# Side-chain swaps in a minibinder against kiwifruit lipid-transfer protein

The target is non-specific lipid-transfer protein 1 from Actinidia deliciosa.

Target sequence: AVSCGQVDTALTPCLTYLTKGGTPSTQCCSGVRSLKSMTGTKVPDRQAACNCLKQAAARYQGIKDAAAALSQKCGVQLSVPISRSTDCSKIS

Starting binder: SLLEEEIRKFLNMIRDFVEALRAKKAGKKLGTETARFVDNMGFSDKEIDEQLEEFESIPPEELERMGRKIFSN

Predicted structure:
């Protein structure tokens, strides 16, 4: 099962980018790809990952714009966005 | 306070991440959830060295300021 600590671990390499701006490092983007992998193949895992990402976005309010831009800047298509506004009940 | 608890969790997370990177560089398996997830990120040796140097160069008070920025309302 997906744990919310895994979301925090995946984003740890991004902390400098998230707090100071600039371009995400290769390590940061590797973490973003790991987030994509966490959204997995099973609905319960995707819903759990969605809830964790939503909680992380709420905790990361001071850096929400940088966090929202991560997938685009890293060129990673996340099926579950890093956003507190996501409706996780609609992830299938 | 809840903010101070969140900052403590943030600092512990960074410590665990750094320990996982050091173990991976040394070829050791820690068996922690953090270490397994770091393995899955697929860092090269150069990437590990760069990430360790980055976090080890940040003074503790700056790490705390980063946490306060992240969790600000």
């Amino acid at each position: 099962a997906v744990s919310c600590g895994q979301v925090d671990t995946a984003l740890t390499p991004c902390l400098t980018y998230l707090t100071k701006g600039g371009t995400p490092s290769t390590q940061c983007c590797s973490g973003v790809r790991s987030l994509k992998s966490m959204t997995g193949t099973k609905v319960p895992d995707r819903q759990a990952a969605c809830n964790c990402l939503k909680q992380a976005a709420a905790r990361y309010q001071g850096i929400k714009d940088a966090a929202a831009a991560l997938s685009q800047k890293c060129g990673v298509q996340l099926s579950v966005p890093i956003s507190r506004s996501t409706d996780c009940s609609k992830i299938s | 306070s809840l903010l101070e608890e969140e900052i403590r969790k943030f600092l512990n997370m960074i410590r665990d991440f750094v320990e996982a990177l050091r173990a991976k560089k040394a070829g050791k398996k820690l068996g922690t959830e953090t270490a397994r997830f770091v393995d899955n990120m697929g860092f090269s040796d150069k990437e590990i060295d760069e990430q360790l140097e980055e976090f080890e160069s940040i003074p503790p008070e700056e790490l705390e300021r980063m946490g306060r920025k992240i969790f600000s309302n």

Every structure and every change in binding described here is a computational prediction rather than a measurement.

## Design 1: F37V

With F37V in place, the binder is predicted to hold the target more tightly. Phe37, on the binder's second helix, lies against target Gln6, Thr9, Ala10, Ser34 and Met38. Valine gives up Ser34 and Met38, while nearby binder Met41 gains target Pro13 and Gly31. The smaller side chain may let this helix settle more comfortably. This design becomes the incumbent, the best so far and the base for further swaps.

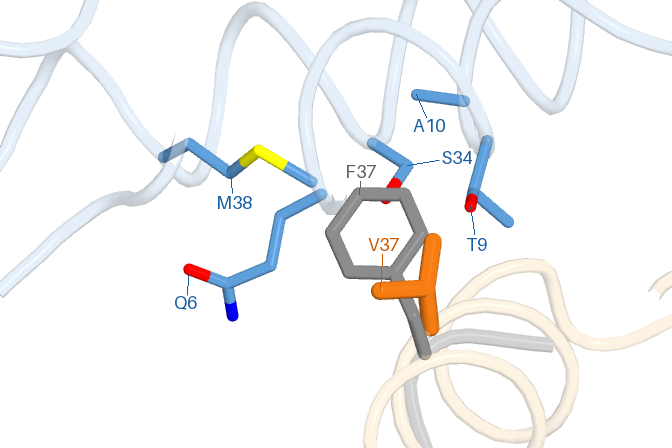
F37V beside target Gln6, Thr9, Ala10, Ser34 and Met38, with the old side chain gray, the new one orange and target residues blue. The close-ups each come from a single predicted structure, whose polar contacts are dashed; the text follows the consensus of the predictions, so the two can differ.

## Design 2: F17L+Q51T

Against the incumbent, the predicted outcome for F17L+Q51T is a loss. Binder Phe17, on the first helix, covers target Thr12 and Pro13, and binder Gln51, on the third, meets target Pro13 and Gln27. Leucine only grazes Thr12, and threonine only grazes Gln27. Both seem too short to reach the proline ring, though their effects cannot be separated. Neither is kept.

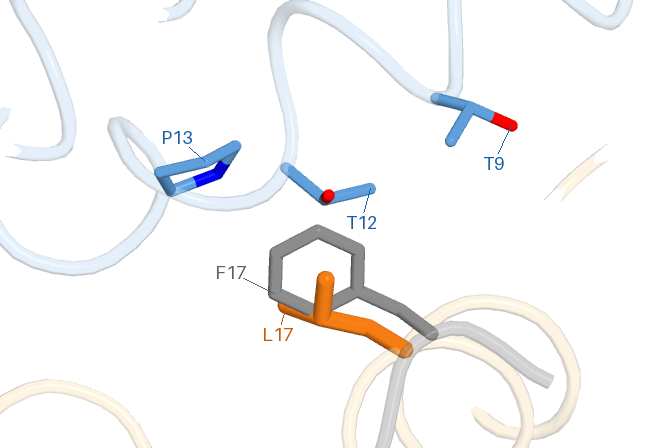
F17L with target Thr9, Thr12 and Pro13.

## Design 3: E47D

In this binder, E47D leaves predicted binding about the same. Glu47, on the third helix, hydrogen-bonds to target Thr26 and rests against target Gln27. The shorter aspartate retains only a backbone hydrogen bond with Gln27, which suggests that the Thr26 bond contributes little. The incumbent stays.

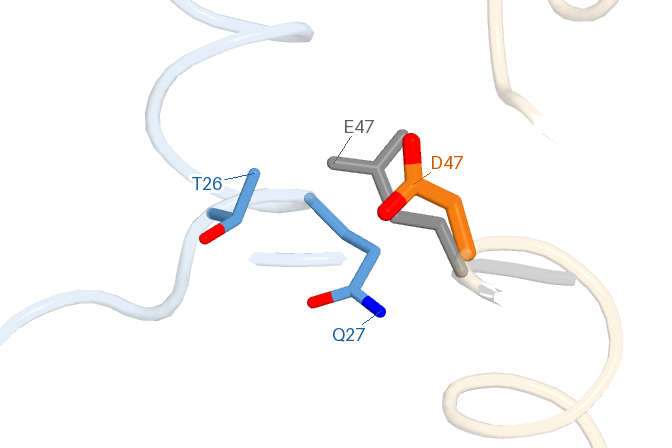
E47D with target Thr26 and Gln27.

## Design 4: E47L

The swap E47L makes the modelled hold neither tighter nor looser. Leucine replaces the hydrogen bond to target Thr26 with packing, and keeps both the packing and the backbone bond at target Gln27. Binder position 47 apparently does not need a charge, but Glu47 remains.

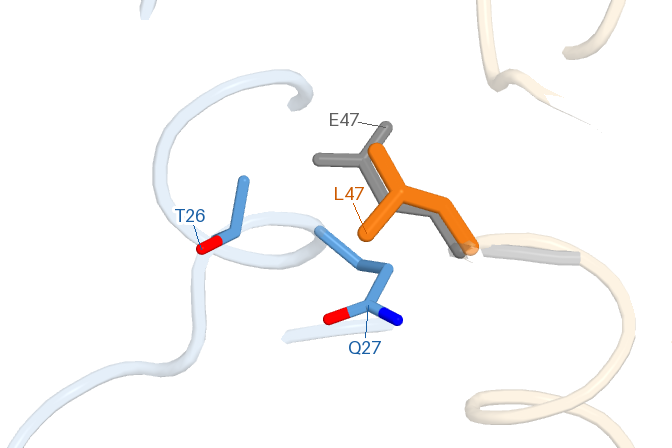
E47L next to target Thr26 and Gln27.

## Design 5: Q51F+I70R

When Q51F+I70R enters the incumbent, predicted binding holds steady. Binder Phe51 keeps target Pro13 but loses Gln27. On the binder's fourth helix, Ile70 sits against target Thr19, Tyr60 and Ile63. Arginine instead forms a salt bridge with target Asp8 and a hydrogen bond to Tyr60, while approaching the like charge of target Arg59. Gains and costs may cancel, and the pair is set aside.

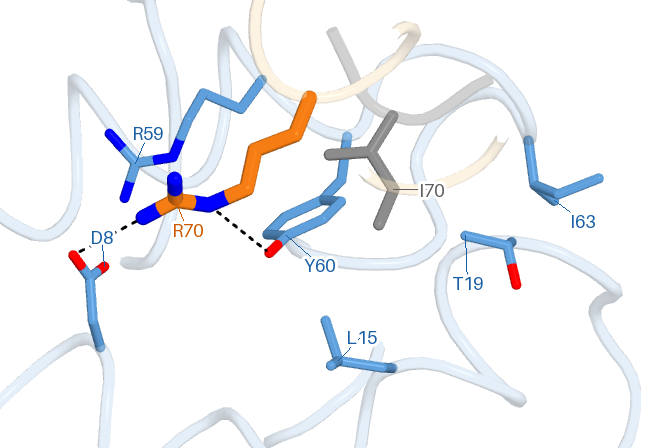
I70R among target Asp8, Leu15, Thr19, Arg59, Tyr60 and Ile63.

## Design 6: F43Q+Q51Y

Once it carries F43Q+Q51Y, the binder is expected to bind more loosely. Phe43, in a binder loop, lies against target Gln27 and Ser30, which glutamine scarcely reaches. Binder Tyr51 preserves the contacts with target Pro13 and Gln27, but binder Met41 loses target Thr9, Ala10 and Pro13. Thinner hydrophobic packing around the loop is a plausible cause, although neither swap is tested alone. Both are dropped.

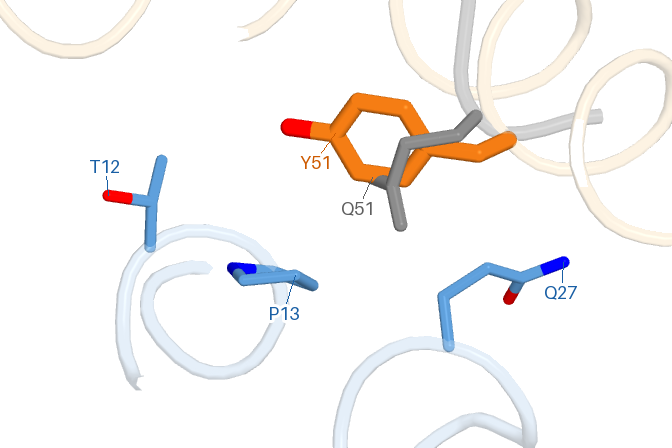
Q51Y with target Thr12, Pro13 and Gln27.

## Design 7: F43W

F43W does not appreciably alter computed binding. Tryptophan keeps the loop's contacts with target Gln27 and Ser30, adds a hydrogen bond to Ser30 and reaches target Pro13. Meanwhile binder Met41 loses target Thr9, Pro13 and Gly31, so the larger ring may be gaining ground at its neighbor's expense. Phe43 stays.

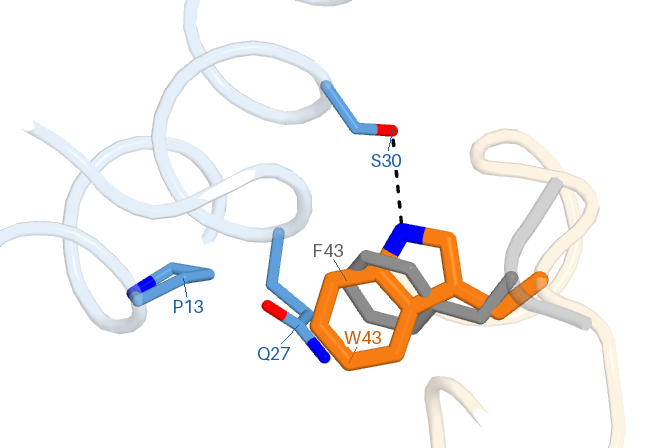
F43W with target Pro13, Gln27 and Ser30.

## Design 8: M41S+E50N

The predicted effect of M41S+E50N is a looser hold. Binder Met41 spans target Thr9, Ala10, Pro13 and Gly31, and serine exchanges that packing for hydrogen bonding to target Ser34. On the binder's third helix, Asn50 loses the bond Glu50 makes to target Gln27, and binder Glu47 loses its hydrogen bonds too. New polar contacts probably cannot replace methionine's nonpolar bulk, though either swap could contribute. The incumbent stands.

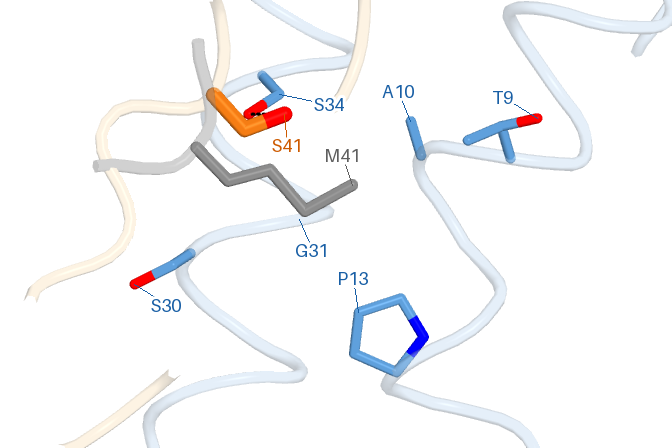
M41S among target Thr9, Ala10, Pro13, Ser30, Gly31 and Ser34.

## Design 9: I58M+F71M

When I58M+F71M is introduced, predicted binding improves. Binder Ile58, in a loop, has no lasting target contact, and methionine there just brushes target Thr16. On the fourth helix, replacing Phe71 with methionine keeps target Tyr60 and releases Arg59. Binder Phe55 also gains target Leu15. The flexible side chains may ease the fit, but the credit belongs to the pair, which joins F37V in the incumbent.

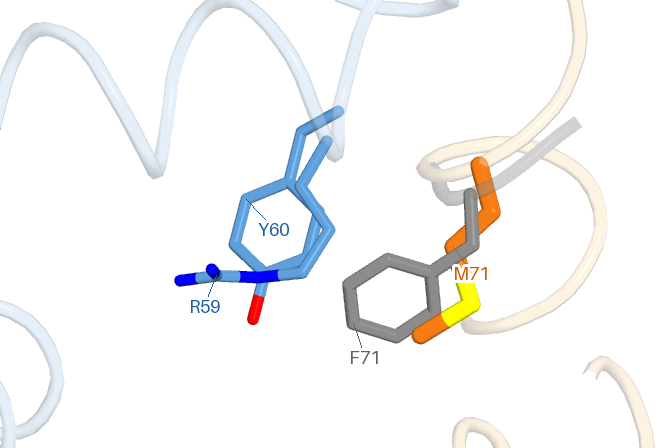
F71M with target Arg59 and Tyr60.

## Design 10: S72L+N73Y

Compared with the new incumbent, S72L+N73Y is a wash in predicted binding. At the binder's C-terminus, Leu72 loses the backbone-to-backbone hydrogen bond that serine makes with target Gly62. Tyr73 leans on that glycine, whereas asparagine has no steady partner, and binder Phe55 slips off target Leu15. The exchange looks roughly even and is not kept.

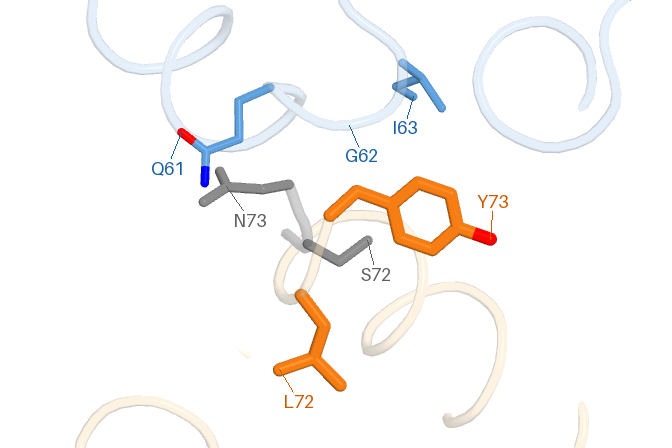
S72L+N73Y with target Gln61, Gly62 and Ile63.

## Design 11: F55R+K69Y

In this binder, F55R+K69Y reduces modelled binding. Phe55, on the third helix, covers target Thr12 and Leu15, a patch that arginine merely skims. Binder Lys69, on the fourth helix, lies along target Thr19 and bonds to its backbone, while tyrosine finds no stable contact. A charged group is probably a poor substitute for a ring beside leucine, but both swaps remove contacts. Neither goes forward.

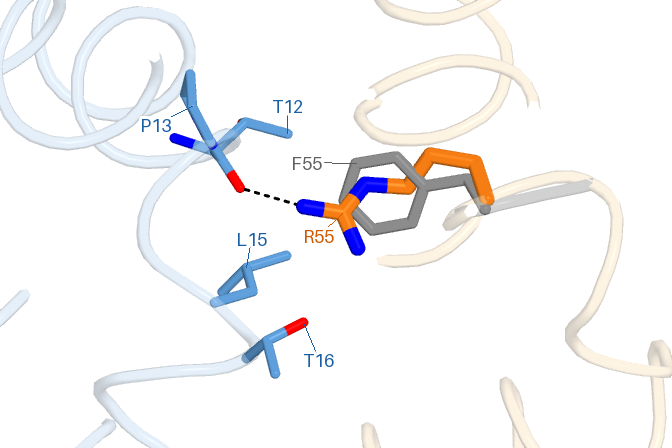
F55R with target Thr12, Pro13, Leu15 and Thr16.

## Design 12: K69Q+N73T

With K69Q+N73T, the computed hold is essentially unchanged. Binder Gln69 reproduces lysine's packing and hydrogen bond at target Thr19, so those contacts do not appear to need a positive charge. Binder Thr73 adds a contact with target Gln61 without evident benefit. The incumbent is retained.

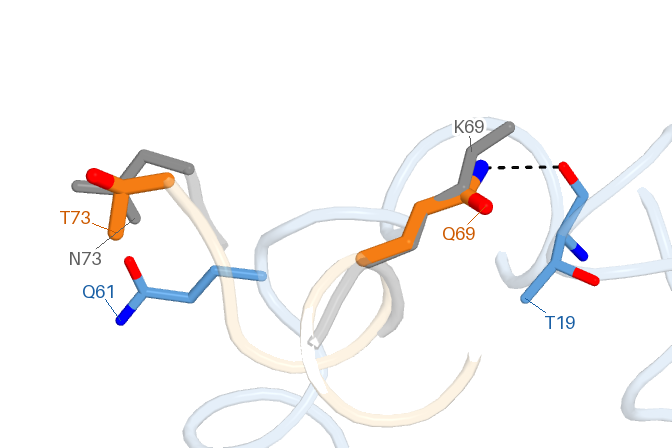
K69Q+N73T with target Thr19 and Gln61.

## Design 13: E47S+K69H

When E47S+K69H goes into the incumbent, predicted binding declines sharply. Beforehand, binder Glu47 engages target Thr26 and Gln27, and binder Lys69 engages target Thr19. The variant cannot be placed reliably on the target, so there are no new contacts to explain the drop. Both positions tolerate other swaps, and either change or their combination could be responsible. The pair is discarded.

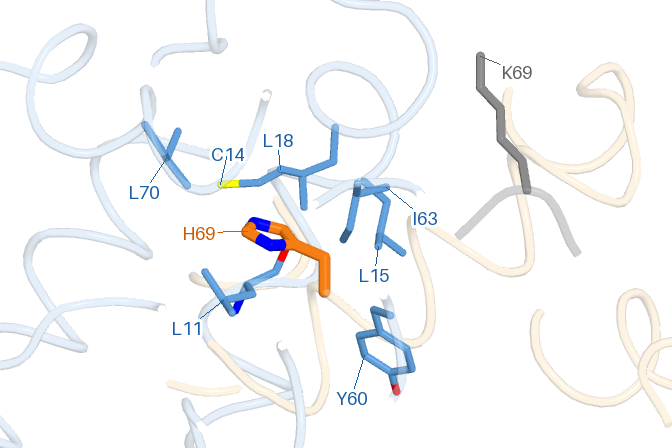
K69H laid onto the incumbent's pose, with target residues including Leu15, Leu18, Tyr60 and Ile63.

## Design 14: E50L

Carrying E50L, the binder is predicted to bind much as before. Leucine cannot make glutamate's hydrogen bond to target Gln27, and binder Glu47 loses its backbone bond there as well. Binder Gln51 picks up a hydrogen bond to Gln27, which may compensate. Glu50 is kept.

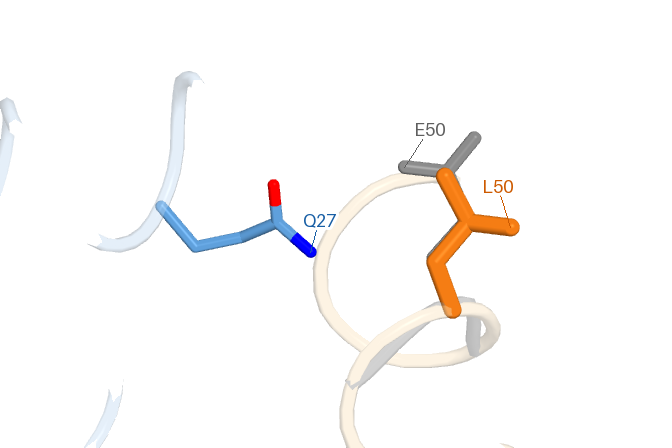
E50L with target Gln27.

## Design 15: E6R

Relative to the incumbent, the predicted outcome for E6R is a large gain. Glu6, on the binder's first helix, hardly touches target Arg59, and arginine puts a like charge near it, which would ordinarily be unfavorable. Binder Ile70 and Met71 gain packing against Arg59, binder Lys69 moves from target Thr19 to Ile63, and binder Ile14 leaves target Leu15. The fourth helix may seat better, but the contacts do not readily explain so large an effect. E6R joins the incumbent.

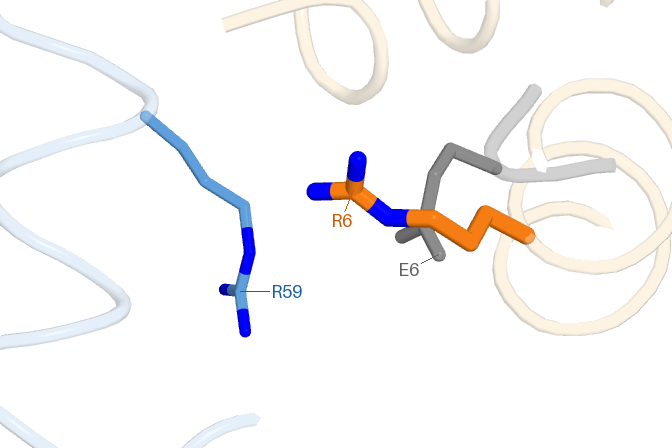
E6R with target Arg59.

## Design 16: F10I

F10I greatly reduces predicted binding. Binder Phe10, on the first helix, rests on target Leu15, whereas isoleucine contacts target Tyr60. Binder Ile14 takes up Leu15 and binder Glu62 gains a salt bridge to target Lys20, yet binder Val37 and Met41 lose target Met38 and Ser30, respectively. The ring may help position the wider interface in a way a shorter, branched side chain cannot. Phe10 stays.

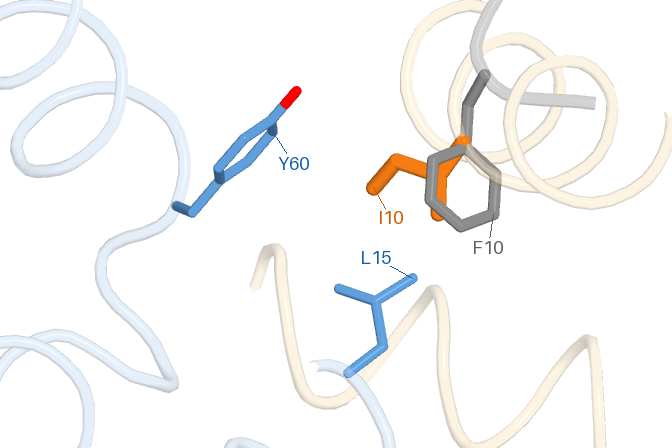
F10I with target Leu15 and Tyr60.

## Design 17: M13I

The swap M13I leaves the expected hold about where it is. On the binder's first helix, either side chain sits against target Asp8. Binder Arg6 is no longer close to target Arg59, and binder Phe17 loses target Thr9, with little net effect. Isoleucine seems an adequate stand-in, but Met13 remains.

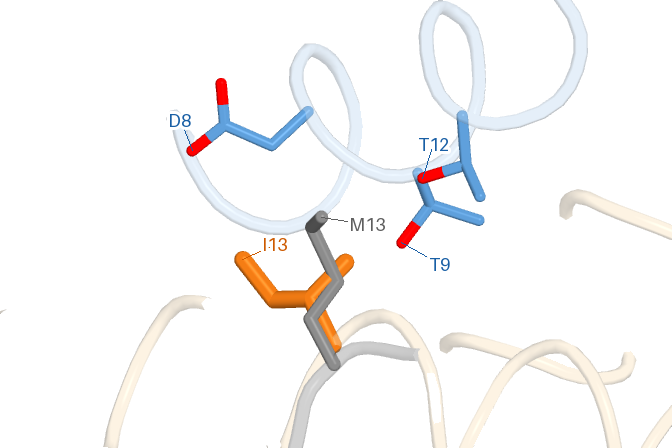
M13I with target Asp8, Thr9 and Thr12.

## Design 18: E50T

When E50T is introduced, modelled binding holds steady. Threonine rests against target Gln27 in place of glutamate's hydrogen bond. As with E50L, that bond looks dispensable, perhaps because water competes for it. The swap is not adopted.

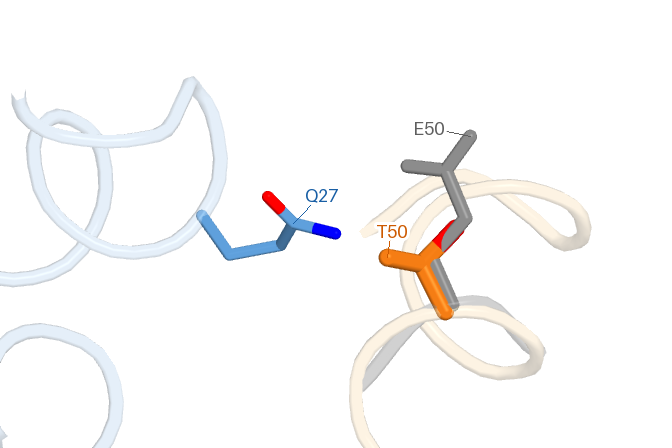
E50T with target Gln27.

## What the target wants from a binder

The best overall is design 15, which carries E6R+F37V+I58M+F71M. Its interface is modelled with confidence, and its predicted binding is far better than that of the starting binder.

Final sequence: SLLEERIRKFLNMIRDFVEALRAKKAGKKLGTETARVVDNMGFSDKEIDEQLEEFESMPPEELERMGRKIMSN

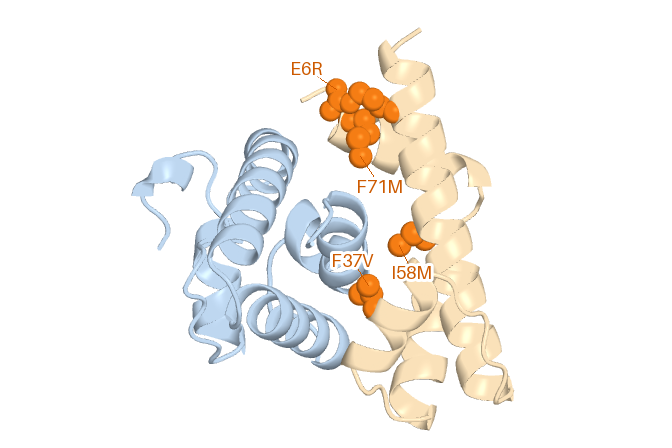
The final complex, with the target pale blue, the binder pale orange and the side chains changed by E6R+F37V+I58M+F71M as orange spheres.

The predictions favor nonpolar coverage of the target's helical surface from Thr9 to Leu15. The clearest case is binder Phe10 against target Leu15. Paired swaps suggest, less directly, keeping rings at binder positions 17 and 55, methionine at 41, and an aromatic residue at 43 against target Gln27 and Ser30. Size has to suit the site, since valine outperforms phenylalanine at 37. Arginine is strongly favored at binder position 6, for unclear reasons, and methionines at 58 and 71 are favored as a pair.

Binder positions 47 and 50 can each give up a side-chain hydrogen bond at little predicted cost, and the swaps tried at 13, 72 and 73 bring no advantage. The predictions argue against F10I, against E47S+K69H, and against combinations that put shorter or polar side chains at binder positions 17, 41, 43 or 55, even when new hydrogen bonds appear.